Side-chain replacements in an antibody Fv against cystatin cpi-2

The target was cystatin cpi-2 from Brugia malayi: LIHRREIPHMESKGQMQRGQVLLGGWQERSPEDNEILELLPSVLTKVNQQSNDEYHLMPIKLLNVSSQVVAGVKYKMEVQVARSECKKSASEQVNLKTCKKLEGHPDQVMTLEVWEKPWEDFLQVNILETKVLSSV

The starting Fv, with heavy (HC) and light (LC) chains each numbered sequentially, was: VH: EVQLVQSGAEVKKPGASVKVSCKASGYIFILFNIHWVRQAPGQGLEWIGGIKPLDGKTIYRRKFQGRVTMTADTSTSTVYMELSSLRSEDTAVYYCARKRLFSLHYWGQGTLVTVSS VL: DVQVTQSPSSLSASVGDRVTITCRSSQSALNSYGFYTLSWYLHKPGKAPQLLIYEGSNRASGVPDRFSGSGSGTDFTLTISSLQPEDFATYYCMQYYDGRITFGQGTKVEIK

This is the structural model for those sequences.
């Protein structure tokens, strides 16, 4: 509770926190989970819709992910992405997995909040943070 | 891992009903809609209908309206499809499948229903 | 009522051939959220159908990269770049629309 947040967390509270894993708590997920990886292209479609960039961002690697059951599922993801050679002006549908990475541009790590309500075909993506990686 | 496990094969006489079960595991059952698809011998895939386990609402292909009933039991994470007034042309393998967004990503193993005199 | 038509209804091919199957929907498969609602499935007798391509062009997990999907609007194509022995099967496109599903009639790919 807010009023006790300034008091150091004491030992017995850790046991209560463990027993307080309730429906709606955040849970770490494997970044290799096929169900999550299959959602990733749809997430990137939404990310690219929010960008004025001439080129599509393509996924490079899912770095970590956690999920929370609410009205649907919320995911918090860190995704390594790269600018691709695939232009948004192309008339044919872009397959981000076959786009070539645009050389000369550093990769980025985006922190995304994804809200999925599968029963009503709803997917919302909020970009919480973007970090540009140093050239390696 | 997501799994859909269906009930075993059935043999029925014309005019009877059949109820096929599809038990889901490895995901939160009420969040995802389940669709039923069948294939009769020598025929293509045919959509029968779908159910939203969250509230029990259904959508049926018009051809099956009035003969099919789909239900969901959230306590057992199981969907049922009942087809009544069976005819020989209802002989088919019946599949349940879980939809995510706009595609059927996971499928049950199929249930053969044979309708014969 | 959405209609989905595949072409051809059957074809004969040899291992190593490039195979192209087309799918036409009676209305655009691009929904108001910007997703294509067209998908492709492989089906062999005695097995459950297997998702190959979702949302028009995304390869499902475990699907070899010789399979690709493309297209826009009402016209979509499944391509198998180099046919393998395990690829002889029947292929279906599917459109999802307003809670409903329509399958194409299928394309049977047979050994030449």

Every structure and every effect on binding described here was a computational prediction, not a measurement.

The first variant, LC Y54K+E55N, left predicted affinity about where it started. In the framework, LC K54 kept the tyrosine's contacts with target E38 and added a salt bridge, while LC N55 in CDR-L2 lost the hydrogen bond to target S42. Gain and loss may have cancelled. The starting design remained the reference, the best so far, on which the next variant was built.

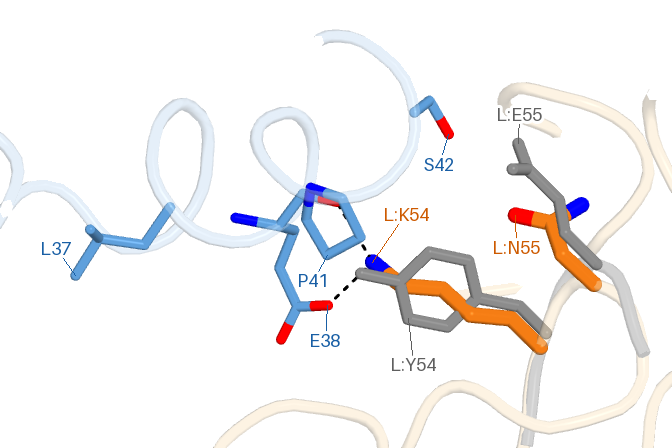
LC Y54K+E55N near target E38, P41 and S42, with old side chains gray, new ones orange and target residues blue. Only one of the repeated predictions is pictured each time, with dashes for its possible hydrogen bonds; a bond that most other predictions lack is treated as absent in the text.

HC K52Q+LC Y33G also made no real difference to predicted binding. Glutamine in CDR-H2 lay against target W119 as lysine had. In CDR-L1, LC position 33 bonded to target K46 and Q49 through its backbone, which glycine could still do.

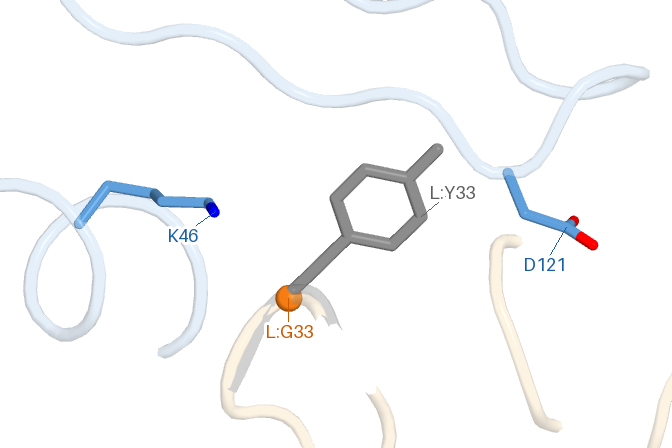
LC Y33G with target K46 and D121.

With HC I30T+L54R, predicted affinity increased, and this became the reference. HC T30 in CDR-H1 grazed target W119, where isoleucine had made no lasting contact, and HC R54 in CDR-H2 took over leucine's packing against that loop tryptophan. Arginine can interact favorably with an aromatic ring, a possible explanation, although neither replacement was tested alone.

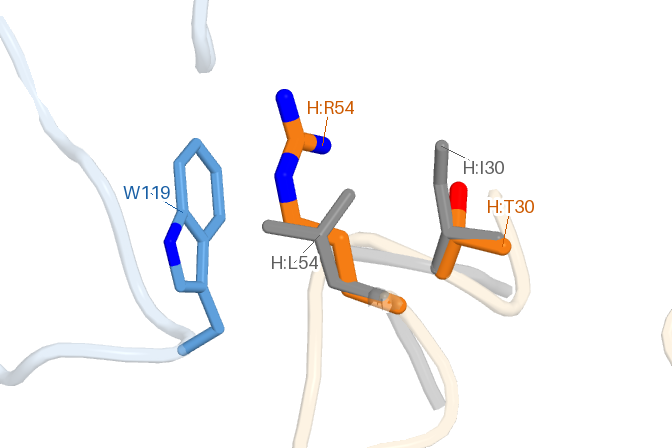
HC I30T+L54R beside target W119.

Next came HC I28T+LC F35Y, predicted neither to boost nor to diminish binding. The threonine in CDR-H1 gave up isoleucine's contact with target V69. In CDR-L1, LC Y35 still rested on the helical target residues S42, T45 and K46 and added a hydrogen bond to the S42 backbone. Neither replacement was kept.

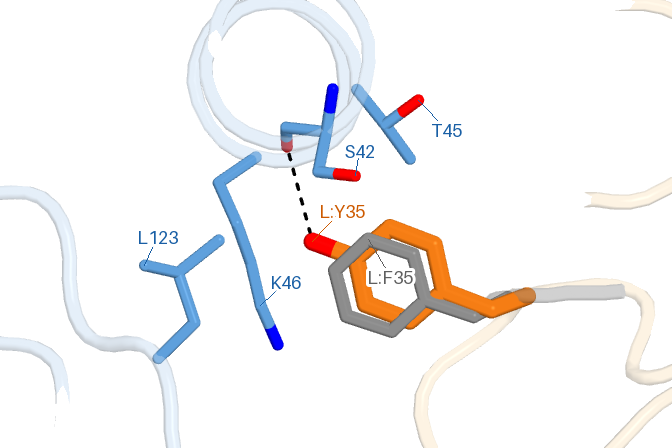
LC F35Y with target S42, T45, K46 and L123.

HC G26Q+LC G56Y left the modelled stability of the complex much the same. The glycines had made little or no contact. Now the backbone of HC Q26 bonded to target Q17, and LC Y56 to the backbone of target V94. But the Fv shifted and HC Y106 lost its bond to target E35, perhaps offsetting the additions.

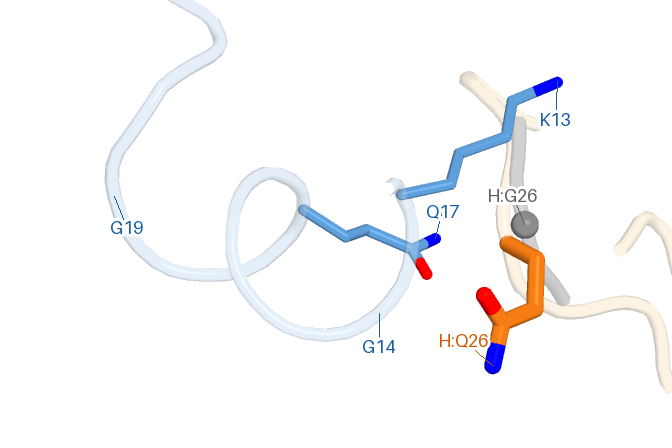
HC G26Q near target K13, G14, Q17 and G19.

HC R100L+LC F35W was predicted to destabilize the complex severely. In CDR-H3, HC R100 had formed salt bridges with target E35 and E116 and bonded to the E35 backbone. Leucine merely leaned on E35, and the Fv moved. LC W35 kept the phenylalanine's contacts and also reached target L123, so the likelier cause was the loss of positive charge between the target's glutamates.

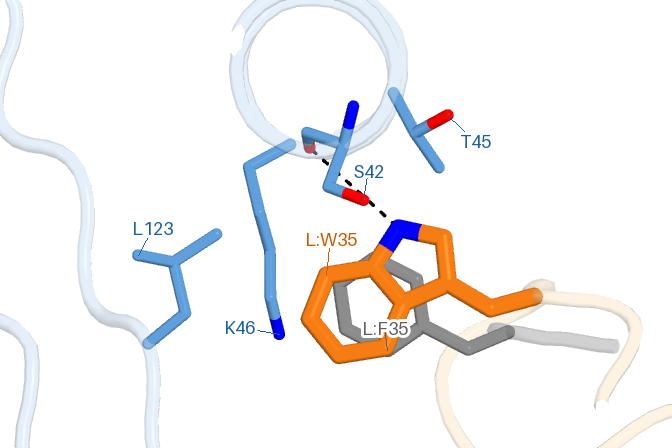
LC F35W alongside target S42, T45, K46 and L123.

Predicted affinity decreased with HC Y27A+L31M, both in CDR-H1. HC M31 preserved leucine's contacts with target G72, P118 and W119 and added V73, while HC position 27 had no lasting contact before or after. Yet the Fv shifted and HC R98 lost its salt bridge to target E35. The local contacts did not explain this; perhaps the tyrosine had supported the loop's shape.

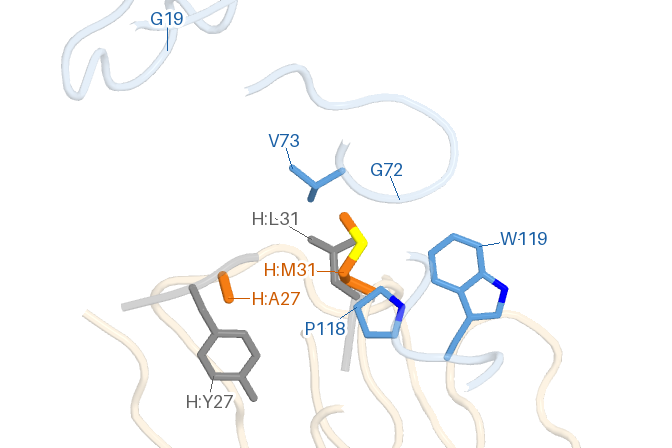
HC Y27A+L31M with target G19, G72, V73, P118 and W119.

In CDR-H3, HC L101F+F102Y was predicted to boost binding slightly and became the reference. HC L101 had touched only target D121, whereas phenylalanine also reached L39, E116 and L123. HC Y102 lay against target D121 as before. The larger side chain at HC 101 may have better filled the space between the target's helix and strand.

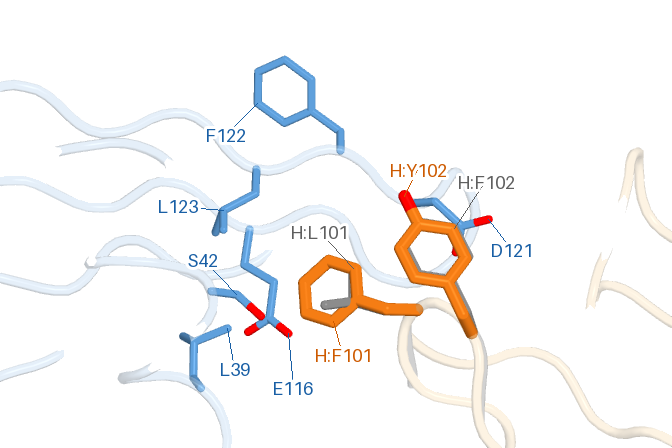
HC L101F+F102Y among target L39, E116, D121 and L123.

For HC R100H+LC Y36N, predicted affinity decreased. Histidine hydrogen-bonded to target E116 and touched P118 but, being shorter and mostly neutral, did not reproduce arginine's salt bridges. In CDR-L1, asparagine only brushed target Q93, on which tyrosine had rested. Either loss could have mattered.

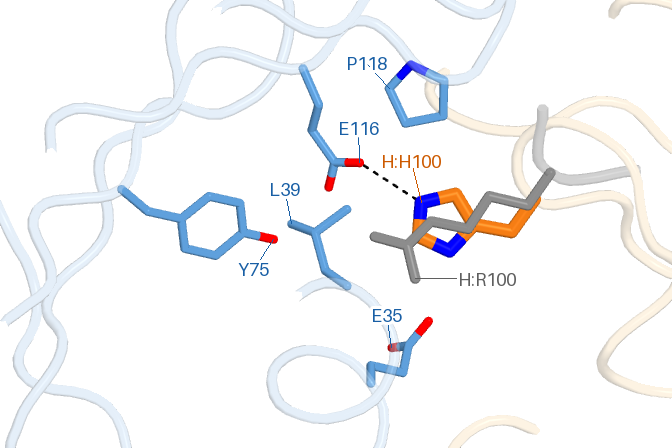
HC R100H with target E35, L39, Y75, E116 and P118.

At the same positions, HC R100Y+LC Y36F was predicted to diminish binding slightly. LC F36 maintained the contact with target Q93, and HC Y100 bonded to target E116 and lay against it and P118. The arginine's salt bridges were again missing, as was that of HC R98. Aromatic packing may have made up part of the cost.

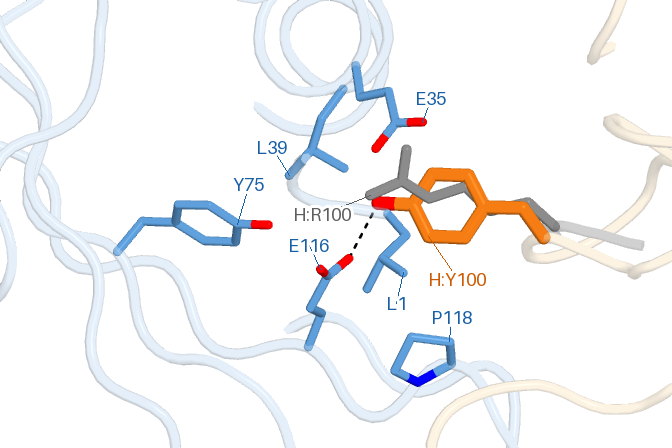
HC R100Y near target E35, L39, Y75, E116 and P118.

HC Y106S+LC G34N left predicted affinity essentially unchanged, so the reference stood. Serine in CDR-H3 gave up tyrosine's hydrogen bond and packing with target E35, suggesting that these were dispensable, though the Fv also shifted. In CDR-L1, asparagine skimmed target T45 and Q49 just as glycine had.

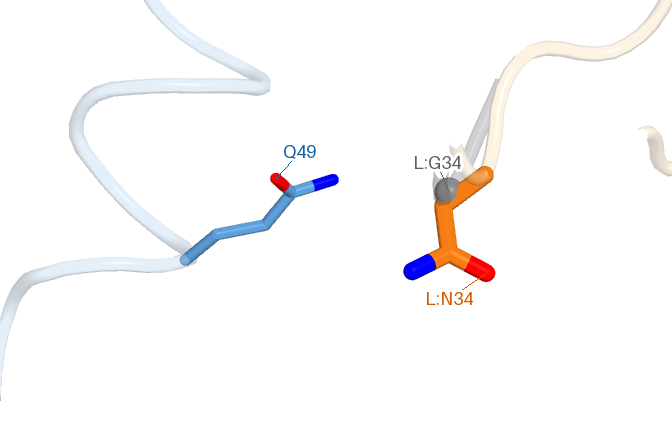
LC G34N beside target Q49.

HC K99H+Y102S was likewise predicted to be neutral. Both positions faced target D121. Histidine traded lysine's salt bridge for a hydrogen bond, and serine traded ring packing for side-chain and backbone hydrogen bonds. This aspartate seemed to accept different kinds of polar partner.

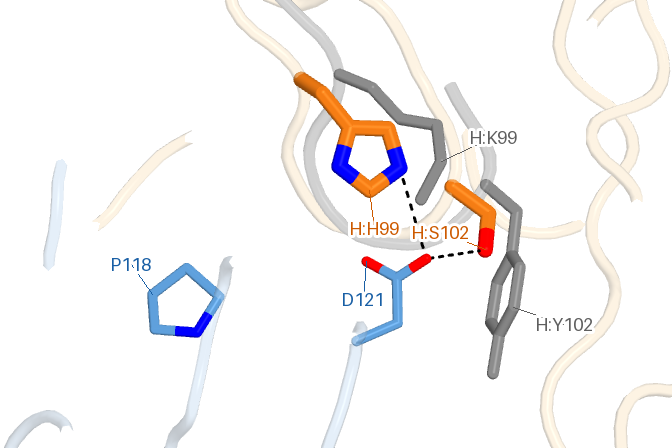
HC K99H+Y102S with target P118 and D121.

HC L31Y+LC S61L probably decreased predicted affinity, although the call was uncertain. HC Y31 retained leucine's contacts and added target V69, V73 and bonds to the V70 and G72 backbones. In CDR-L2, LC L61 still touched target N34 and E38 but lost serine's hydrogen bonds to them. That loss, or the accompanying movement of the Fv, may have outweighed the gains.

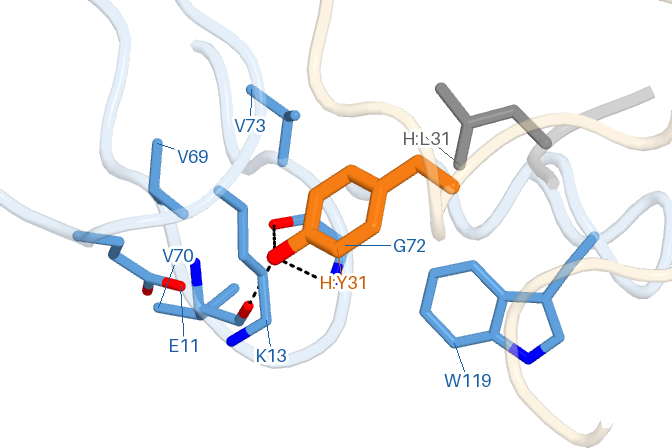
HC L31Y among target V69, V70, G72, V73 and W119.

The pair HC R98K+LC G56T was predicted to destabilize the complex. Lysine kept the CDR-H3 salt bridge to target E35, and threonine sat more firmly against target Q93 than glycine had, so the direct contacts offered no explanation. Elsewhere, HC I28, K52 and Y106 lost contacts, which may reflect a subtler change in fit.

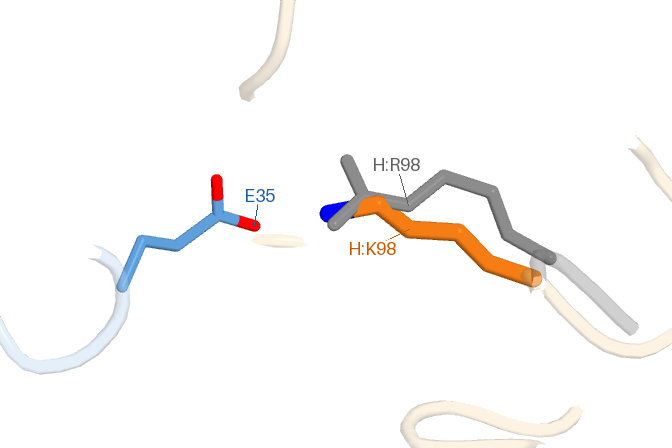
HC R98K beside target E35.

Predicted binding held steady with HC R54F+Y102F, which was not carried forward. The phenylalanines lay against target W119 and D121, respectively, as their predecessors had. Apparently neither the charge at HC 54 nor the hydroxyl at HC 102 was essential, a reason for caution in crediting the earlier gain to arginine's charge.

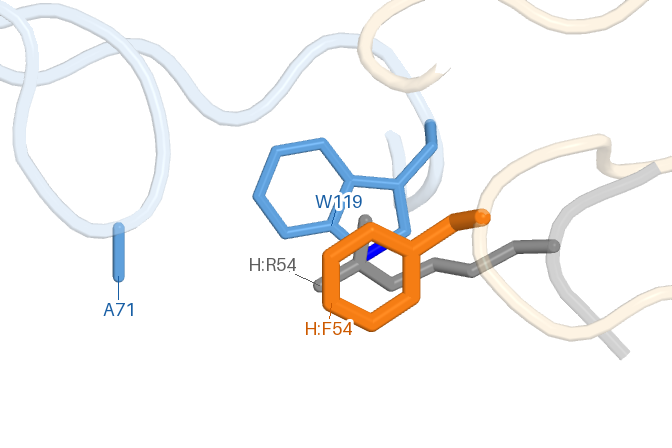
HC R54F with target A71 and W119.

HC K52R+LC Y33N was predicted to stabilize the complex and became the reference. Arginine, like lysine, rested on target W119, and LC N33 kept the backbone bond to target Q49. Meanwhile HC F101 gained target E38 and left E116 and L123. The contacts did not clearly explain the improvement, although arginine's flat guanidinium group may suit the tryptophan ring.

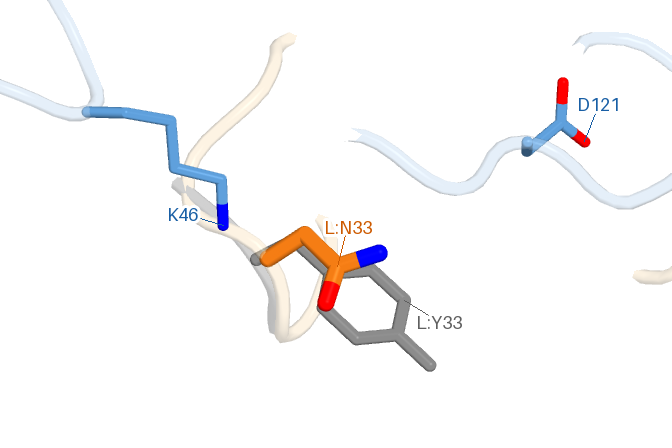
LC Y33N with target K46 and D121.

With HC R54F+LC N33E, predicted affinity hardly moved, and the reference was retained. LC E33 added a salt bridge and a backbone bond to target K46, but this time HC F54 made no lasting contact with target W119. The changes may have balanced, or each may have mattered little.

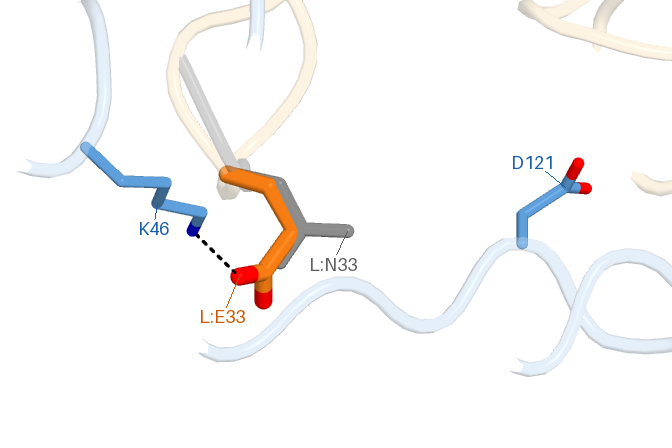
LC N33E alongside target K46 and D121.

HC Y102G+LC G34L was predicted to diminish binding. Glycine lost the contact with target D121 that phenylalanine, tyrosine and serine had all supplied, and may have loosened CDR-H3, where HC R100 switched a salt bridge from target E35 to E38. LC L34 pressed against target Q49, previously only grazed, but LC N33 lost its bond there. Either replacement could have been responsible.

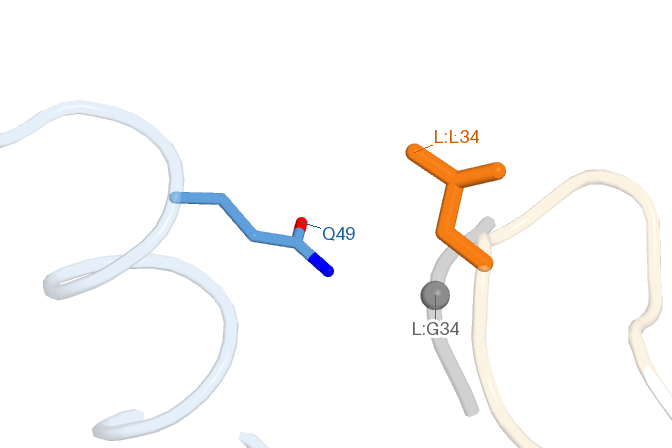
LC G34L next to target Q49.

For LC F35T+Y96N, predicted affinity decreased. Threonine only brushed target K46, where phenylalanine had covered S42, T45 and K46. In CDR-L3, asparagine lost tyrosine's hydrogen bond to target D121. Both new side chains were plausibly too short to do the old jobs.

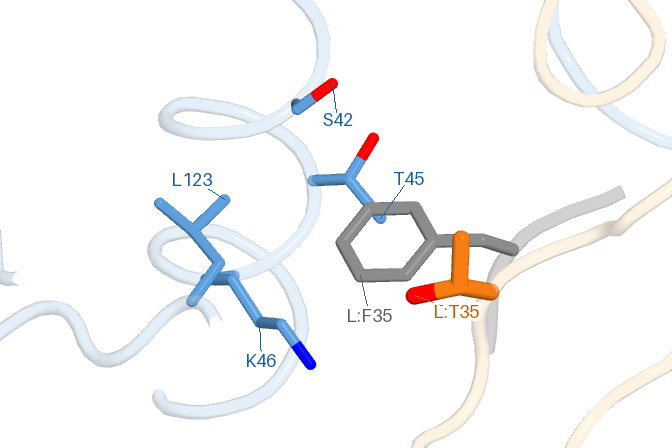
LC F35T with target S42, T45, K46 and L123.

The best design overall carried HC I30T+K52R+L54R+L101F+F102Y and LC Y33N. Its interface was modelled with confidence, and its predicted affinity was far above that of the start.

Its sequence was: VH: EVQLVQSGAEVKKPGASVKVSCKASGYIFTLFNIHWVRQAPGQGLEWIGGIRPRDGKTIYRRKFQGRVTMTADTSTSTVYMELSSLRSEDTAVYYCARKRFYSLHYWGQGTLVTVSS VL: DVQVTQSPSSLSASVGDRVTITCRSSQSALNSNGFYTLSWYLHKPGKAPQLLIYEGSNRASGVPDRFSGSGSGTDFTLTISSLQPEDFATYYCMQYYDGRITFGQGTKVEIK

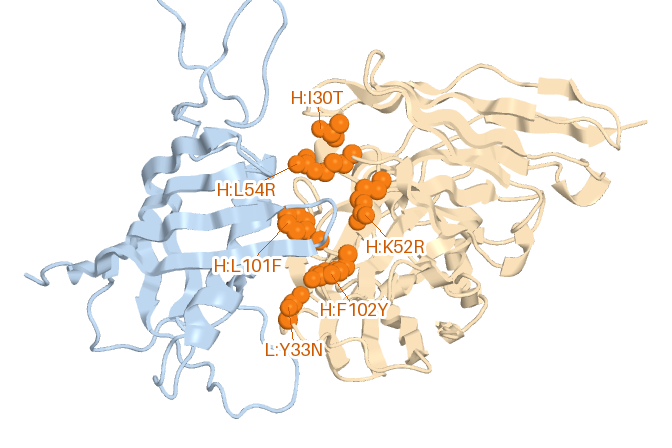
The whole final complex, with the target pale blue, the Fv pale orange and side chains that differ from the start as orange spheres.

So what did this target want from a binder? The predictions most clearly favored arginine at HC 100, between target E35 and E116, since every variant lacking it fared worse. They also favored keeping HC R98 beside target E35, and keeping partners around target D121: lysine or histidine at HC 99, an aromatic or hydrogen-bonding side chain at HC 102, and tyrosine at LC 96. Around target W119, the preferred arrangement was the backbone bond from HC L31 with arginines at HC 52 and 54, though phenylalanine was tolerated at HC 54. Along the target's helical surface, it was aromatic rings at HC 101 and LC 35, and probably a small polar residue at LC 61. LC 33, working mainly through its backbone, accepted varied side chains.

The predictions argued against removing the charge at HC 100, against cutting back the aromatics at HC 27 and LC 35, 36 and 96, and against glycine at HC 102. Added contacts alone were no guarantee of better predicted binding. Because replacements always came in pairs, each of these single-position preferences remained an inference.